# Reshaping a minibinder against a DUF4440 protein

The target is a DUF4440 domain-containing protein from Eubacteriales Family XII. Incertae Sedis, possibly one domain of it: MERSLDQIRKDIDKGNAKWIQAWKNQDSVALSNAFHPNGAILTDGGAMMHGRKEIAEGIGQTMKRIGRAVFTIETIDVYHVDGDIYEKGKYTLTTEHTEDSSGNFVVVWKYGEDGELYFYRDIGI

The starting design is a helical minibinder of 65 residues: MSELEYMFKLLKKYEKDFSPESRKEFQELRDAYKKDPEESEGNFPIVFRRLVIILIKFLEDKKKQ

This is the structural model for those sequences.
């Protein structure tokens, strides 16, 4: 299904809002549901968590370790190239139990069969 | 499919449009993977980050067009 850049940006904003809310609520299941069923995220240890079950379990452990977490996300650029959707952005993170941090990220986004846009690969820089 | 294989497949689509520097680095990473995939997978964080940097440079160059 082909969509305009304006619609893609709105869908990215919705996905990022789900990310932010899930971390604030310490809700690892909600976070995992923001990912495509075949989605994956790279951990600090260099291991990929693949699929919603692994993501919920791994992120749930992180949520317990760091406490309530408040992300800000700034989308810098969105690219739609040959059917692939990429977001380049910046985040800040404030937590109860660990030092504040910030960084850059790239996300590969993918539409699901339900027409919703999901995190597909979450790639830190 | 491993995440490195995913990245190699993804970047191959754009290889001909990379800068000469990025194309050389991509080819070096791919050749090393073909020669010894276990070594590259054992060095996953470094190899993956280098591939991500190539992707970012390509996307930035594409936007300037």
């Amino acid at each position: 299904m082909e969509r305009s850049l304006d619609q893609i940006r709105k869908d990215i904003d919705k996905g990022n809002a789900k990310w932010i809310q899930a971390w604030k609520n310490q809700d690892s299941v909600a976070l995992s549901n923001a990912f495509h069923p075949n989605g994956a995220i790279l951990t600090d240890g260099g291991a990929m968590m693949h699929g919603r079950k692994e993501i919920a379990e791994g992120i749930g452990q992180t949520m317990k370790r760091i406490g309530r977490a408040v992300f800000t996300i700034e989308t810098i650029d969105v690219y739609h190239v040959d059917g692939d959707i990429y977001e380049k952005g910046k985040y800040t993170l404030t937590t109860e139990h660990t030092e504040d941090s910030s960084g850059n990220f790239v996300v590969v986004w993918k539409y699901g069969e339900d027409g919703e846009l999901y995190f597909y690969r979450d790639i830190g820089i | 499919m491993s995440e490195l294989e995913y990245m190699f497949k993804l970047l191959k689509k754009y290889e001909k449009d990379f800068s000469p520097e990025s194309r050389k680095e991509f080819q070096e990473l791919r050749d090393a993977y073909k020669k010894d995939p276990e070594e590259s997978e054992g060095n996953f964080p470094i190899v993956f980050r280098r591939l991500v940097i190539i992707l970012i440079k390509f996307l930035e160059d594409k936007k300037k067009q």

The binder lays helices 1 and 3 across the target's β-strands. There the target offers hydrophobic side chains, including Leu42, Met48, Val81, Val106, Ile123 and Ile125, the rings of Tyr79 and Tyr86, and the charges of Asp77, Asp84, Lys88 and Arg121.

Every structure and every effect on binding described here is computed, not measured. Each mutant is made from the best design so far and compared with it, and the swaps are always in the binder.

## The Leu42 patch and the end of the target chain

With aspartate in place of Glu3, predicted binding is reduced. Glu3, on helix 1, rests against the target's Met48 and forms a salt bridge with its Arg121, whereas the mutant cannot be placed reliably. Aspartate is one carbon shorter, so it may miss the arginine and leave an unpaired charge beside hydrophobic surface.

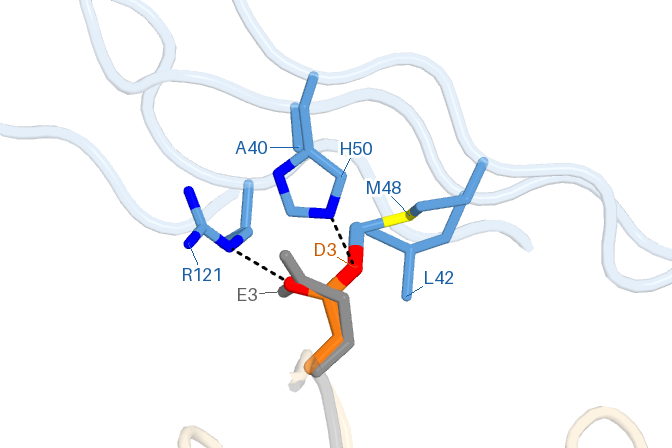
Aspartate in place of Glu3 near Leu42, Met48 and Arg121, with the old side chain gray, the new one orange and target residues blue. Each close-up shows one of several predicted models, with close polar atoms joined by dashes; the text counts only contacts that most of the models share.

Leucine in place of Phe44 leaves predicted binding about unchanged. The phenylalanine, on helix 3, covers the target's Leu42 and Gly46, while leucine only grazes Gly46. The binder's Val52 picks up the target's Ile125, which may compensate. Phe44 stays.

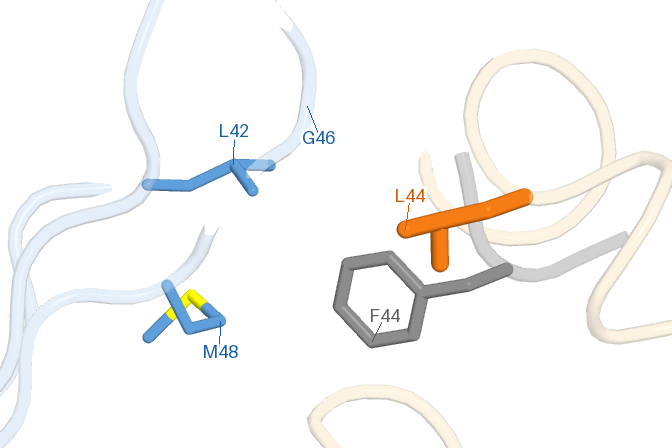
Leucine in place of Phe44, with the target's Leu42, Gly46 and Met48.

The modelled interaction gets weaker with glutamine in place of Ile56. This helix 3 isoleucine lies against the target's Val106 and Ile125, and the mutant has no dependable docking arrangement. A polar amide probably gives up water between these hydrophobic groups without finding replacement hydrogen bonds.

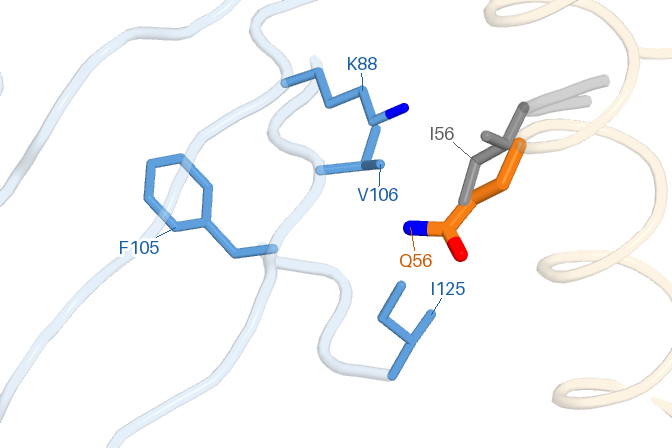
Glutamine in place of Ile56, with the target's Lys88, Val106 and Ile125.

Arginine in place of Phe48 improves predicted binding. On helix 3, phenylalanine makes nonpolar contact with the target's Leu42 and Ile123. Arginine still leans on Ile123 and also hydrogen-bonds to the backbone of Asp122 and Ile123. Its long stem and donor-rich tip seem to suit a surface where hydrophobic side chains adjoin available backbone oxygens. This mutant becomes the best design so far.

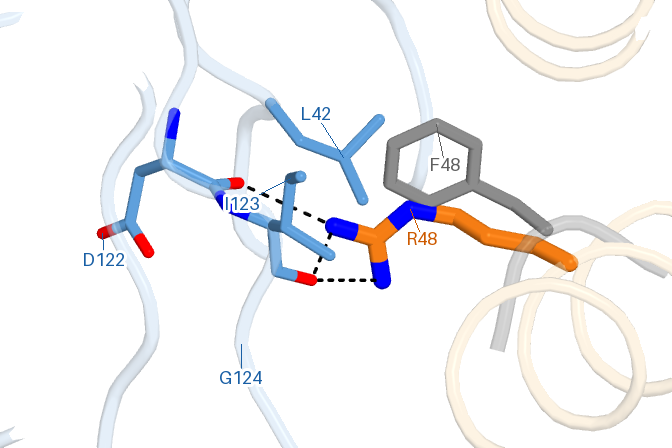
Arginine in place of Phe48, with the target's Leu42, Asp122, Ile123 and Gly124.

## Asp84, Tyr86 and the start of helix 1

Predicted binding is weaker with tyrosine in place of Lys13. The lysine reaches from helix 1 to form a salt bridge with the target's Asp84, but tyrosine finds no lasting partner. The binder's Val52 also loses the target's Ile123. The bulky ring may disturb how the helices sit, so the missing bridge need not be the cause.

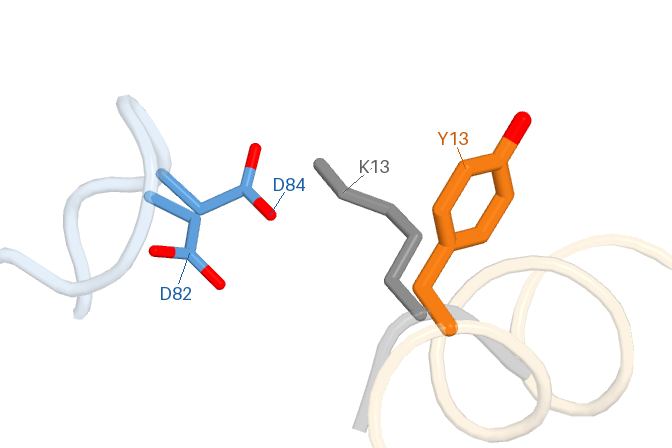
Tyrosine in place of Lys13, with the target's Asp82 and Asp84.

Tyrosine in place of Leu59 sharply reduces predicted binding. Leu59, on helix 3, nestles against the target's Tyr79 and Tyr86, and the mutant yields no trustworthy complex. A rigid, hydroxyl-tipped ring is probably too large for the space beside them.

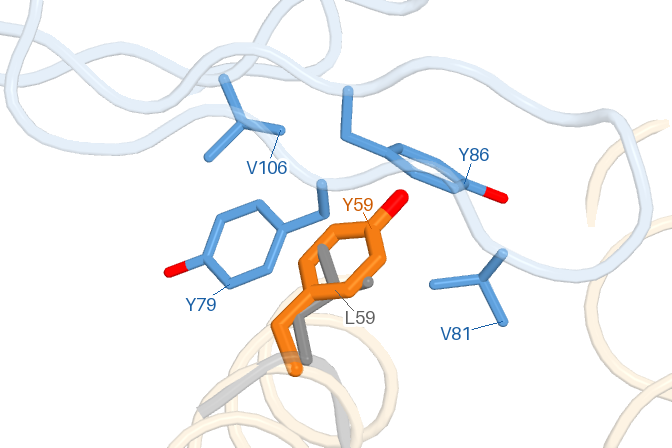
Tyrosine in place of Leu59, laid onto the earlier design's pose, with the target's Tyr79, Val81, Tyr86 and Val106.

With asparagine in place of Glu3, the modelled interaction gets stronger. The position gives up the target's Met48 and Arg121, instead touching Leu42, Gly46 and Ala47 and hydrogen-bonding to the backbone of Thr43. The binder's Tyr6 and Met7 also gain contact with Leu42, although a few contacts elsewhere lapse, including Arg48's bond to the target's Asp122.

Asparagine is about the size of aspartate, but it is neutral and can donate hydrogen bonds, which may explain their opposite outcomes. Asn3 is carried forward with Arg48.

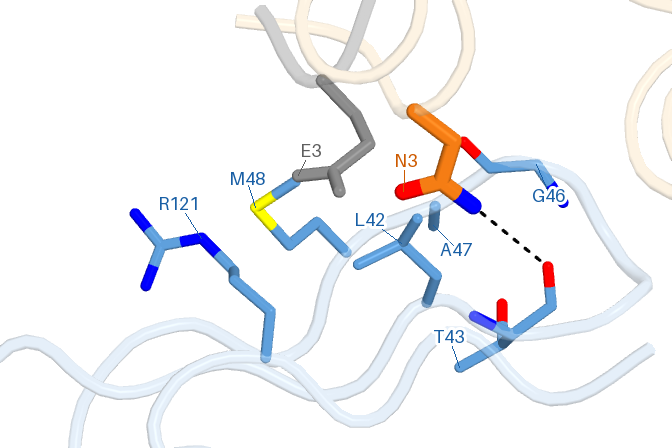
Asparagine in place of Glu3, with the target's Leu42, Thr43, Gly46, Ala47, Met48 and Arg121.

Threonine in place of Lys13 makes little difference to predicted binding. The salt bridge to the target's Asp84 disappears with nothing in its place, while the binder's Asn3 trades the backbone of the target's Thr43 for that of Leu42 and Asp44. The bridge thus looks dispensable here, suggesting that tyrosine's cost came from something else, perhaps its size. Lys13 is retained.

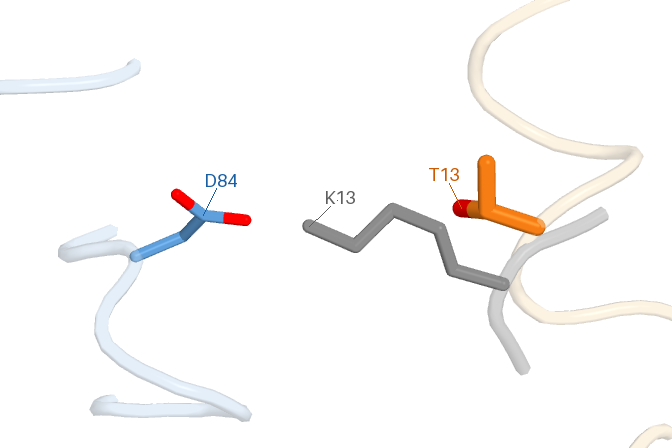
Threonine in place of Lys13, beside the target's Asp84.

## Helix 3 along Val81 and Tyr86

The mutant with aspartate in place of Lys62 is inferior by the score. Both side chains touch the target's Val81, so the contacts do not explain the loss. One possibility is that a negative charge is unwelcome along a stretch of target that carries Asp77, Asp82 and Asp84.

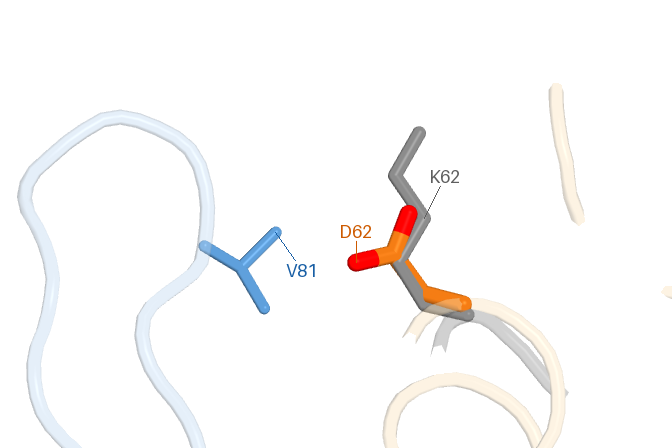
Aspartate in place of Lys62, beside the target's Val81.

Predicted binding is much weaker with tyrosine in place of Leu55. The leucine sits against the target's Tyr86, and with tyrosine the binder's position becomes uncertain. As at position 59, a large ring may keep helix 3 from settling onto the strands.

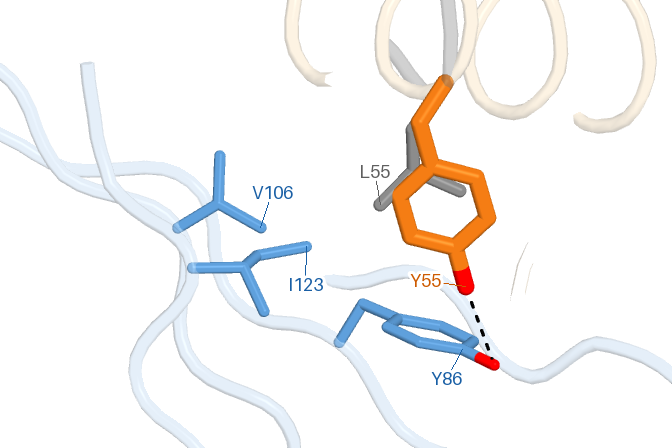
Tyrosine in place of Leu55, with the target's Tyr86, Val106 and Ile123.

Valine in place of Leu59 reduces predicted binding. It touches the same target residues that leucine now does, Tyr79, Val81 and Tyr86, but contacts rearrange along helix 1, where the binder's Asn3 loses its bond to the target's Thr43. Valine is shorter and less suited to helices, so it may fill the space less well. With both larger and smaller residues faring worse, this spot appears to select for shape.

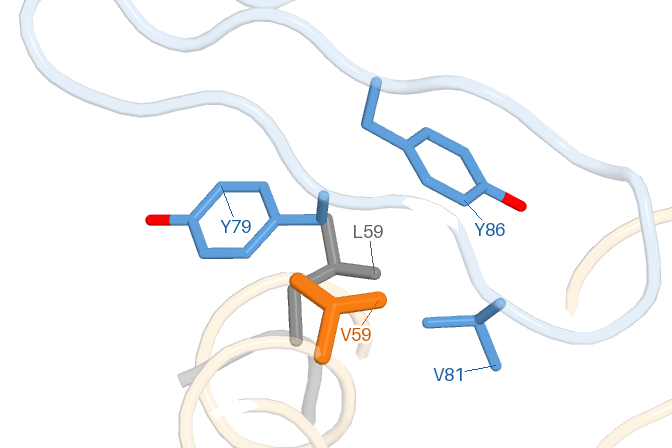
Valine in place of Leu59, with the target's Tyr79, Val81 and Tyr86.

## Both helices across the strands

Isoleucine in place of Tyr6 gives stronger predicted binding. On helix 1, tyrosine touches the target's Leu42, Met48 and Arg121, and isoleucine keeps Leu42 and Met48. No contact is gained and some are lost elsewhere, so the contacts alone do not account for the improvement. A compact aliphatic group may simply fit this hydrophobic patch more comfortably. Ile6 joins the best design so far.

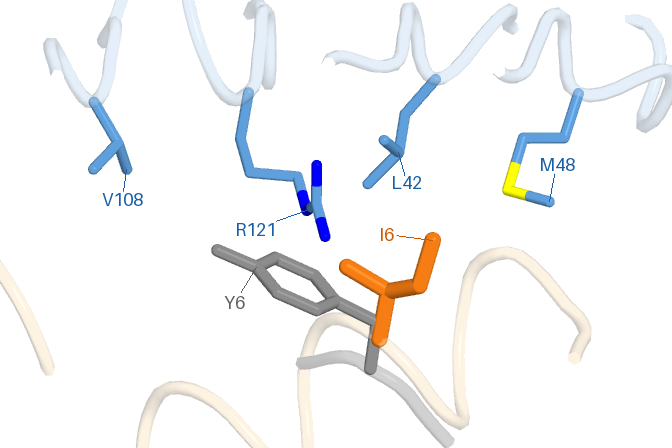
Isoleucine in place of Tyr6, with the target's Leu42, Met48, Val108 and Arg121.

With leucine in place of Tyr14 and valine in place of Leu55, the modelled interaction gets far weaker. Tyr14, on helix 1, hydrogen-bonds to the target's Asp84 and Tyr86. Leucine can offer only nonpolar contact, here with Val81 and Tyr86. Meanwhile, valine at 55 scarcely reaches the target's Tyr86 and Val106. Lost hydrogen bonds and looser packing are both plausible causes, and this mutant cannot separate them.

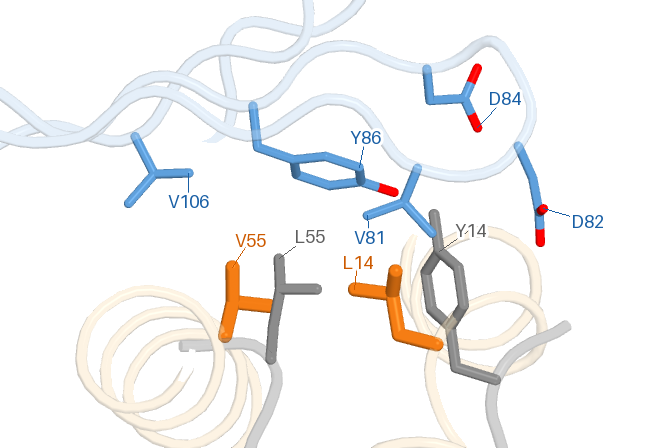
Leucine in place of Tyr14 and valine in place of Leu55, with the target's Val81, Asp82, Asp84, Tyr86 and Val106.

The mutant with lysine in place of Tyr14 and leucine in place of Ile56 is superior by the score. Lysine gives up the target's Tyr86 but forms a salt bridge with Asp84 and a hydrogen bond to the backbone of Val81, a natural match for this acidic edge. Position 56 stays hydrophobic, moving from the target's Lys88 and Val106 to Ile125. The binder's Asn3 also gains a bond to the backbone of the target's Ala47. Neither swap is tested alone, so the credit belongs to the pair, and both are kept.

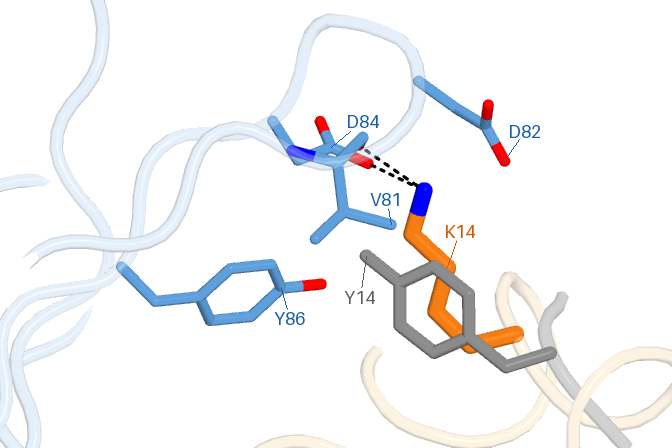
Lysine in place of Tyr14, with the target's Val81, Asp82, Asp84 and Tyr86.

Predicted binding is reduced by tyrosine in place of Phe58. This helix 3 phenylalanine touches the target's Val81 and Tyr86, while tyrosine keeps only Val81, and the binder's Leu55 loses the target's Val106. The added hydroxyl finds no hydrogen bond on the target and may nudge the helix out of position.

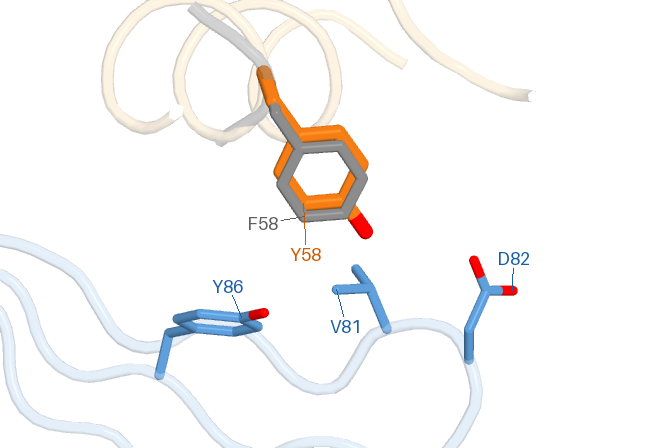
Tyrosine in place of Phe58, with the target's Val81, Asp82 and Tyr86.

Arginine in place of Lys14, together with arginine in place of Leu59, makes predicted binding much weaker. Arg14 looks well connected, with salt bridges to the target's Asp82 and Asp84 and a hydrogen bond to Tyr86. Arg59, however, keeps only the target's Tyr79, losing Tyr86 and Val106, and the binder moves on the target. Earlier swaps make a charge at position 59 the likelier culprit, though neither arginine is tested separately. Extra salt bridges do not guarantee a better design.

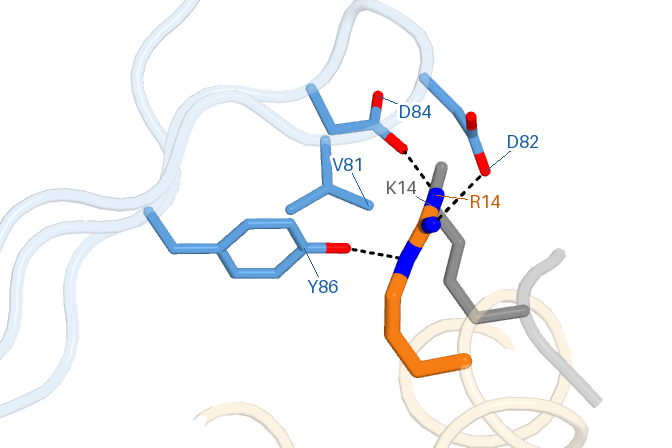
Arginine in place of Lys14, with the target's Val81, Asp82, Asp84 and Tyr86.

Serine in place of Met7 greatly weakens the modelled interaction. Methionine extends from helix 1 to the target's Leu42 and Ile123, whereas serine just brushes Ile123. The binder changes position, and its Asn3 loses the backbone bonds to the target's Thr43 and Ala47. Despite new contacts elsewhere, the result suggests that methionine's hydrophobic bulk anchors this end of the helix.

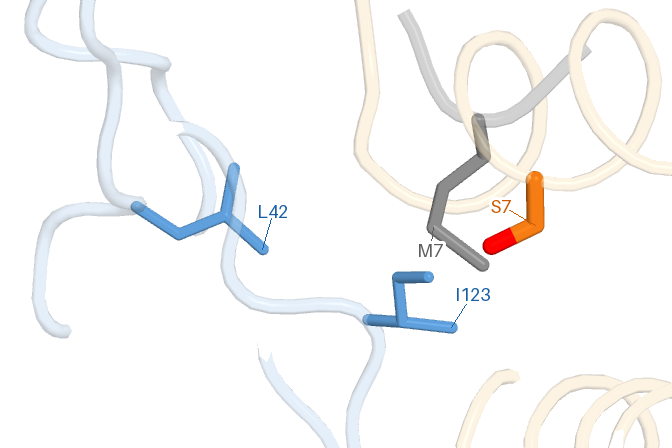
Serine in place of Met7, with the target's Leu42 and Ile123.

With valine in place of Leu56 and tyrosine in place of Phe58, predicted binding is far weaker. Leucine rests on the target's Ile125, but valine only skims that residue and Lys88. Tyr58 again loses the target's Tyr86. Because Tyr58 alone costs less in the same design, the shorter side chain at 56 probably adds to the damage.

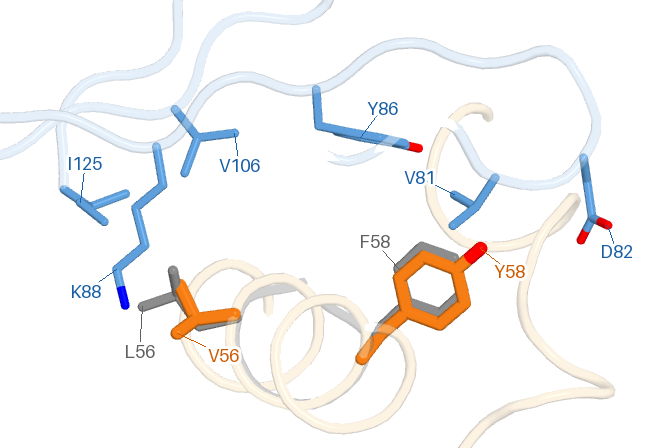
Valine in place of Leu56 and tyrosine in place of Phe58, with the target's Val81, Tyr86, Lys88, Val106 and Ile125.

## What the target asks of a binder

The best design overall carries Asn3, Ile6, Lys14, Arg48 and Leu56. It is far superior to the start by the score, and its interface is predicted with confidence.

Its sequence is: MSNLEIMFKLLKKKEKDFSPESRKEFQELRDAYKKDPEESEGNFPIVRRRLVIILLKFLEDKKKQ

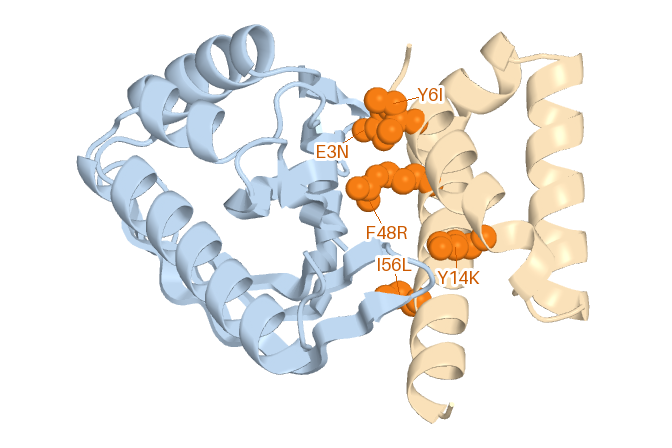
The final complex, with the target pale blue, the binder pale orange and side chains that differ from the start as orange spheres.

The predictions favor a closely fitted hydrophobic center. On helix 1, Ile6 and Met7 cover the target's Leu42, Met48 and Ile123. On helix 3, Leu55, Leu56, Phe58 and Leu59 cover its Tyr79, Val81, Tyr86, Val106 and Ile125. Leucine-sized side chains are preferred at 55, 56 and 59, and a ring without a hydroxyl at 58.

Around that center, the predictions favor hydrogen-bond donors that reach the target's backbone. Asn3 bonds to its Thr43 and Ala47, and Arg48, in the final model, to its Leu42, Thr43 and Gly124. Lysines suit the acidic edge, with Lys14 meeting the target's Asp84 and Lys62 lying over its Val81, although Lys14 is supported only together with Leu56. There is some latitude for threonine at 13 and leucine at 44.

The computed results argue against tyrosine at 13, 55, 58 or 59, aspartate at 3 or 62, and shortened or polar side chains at the hydrophobic anchors, especially 7, 56 and 59.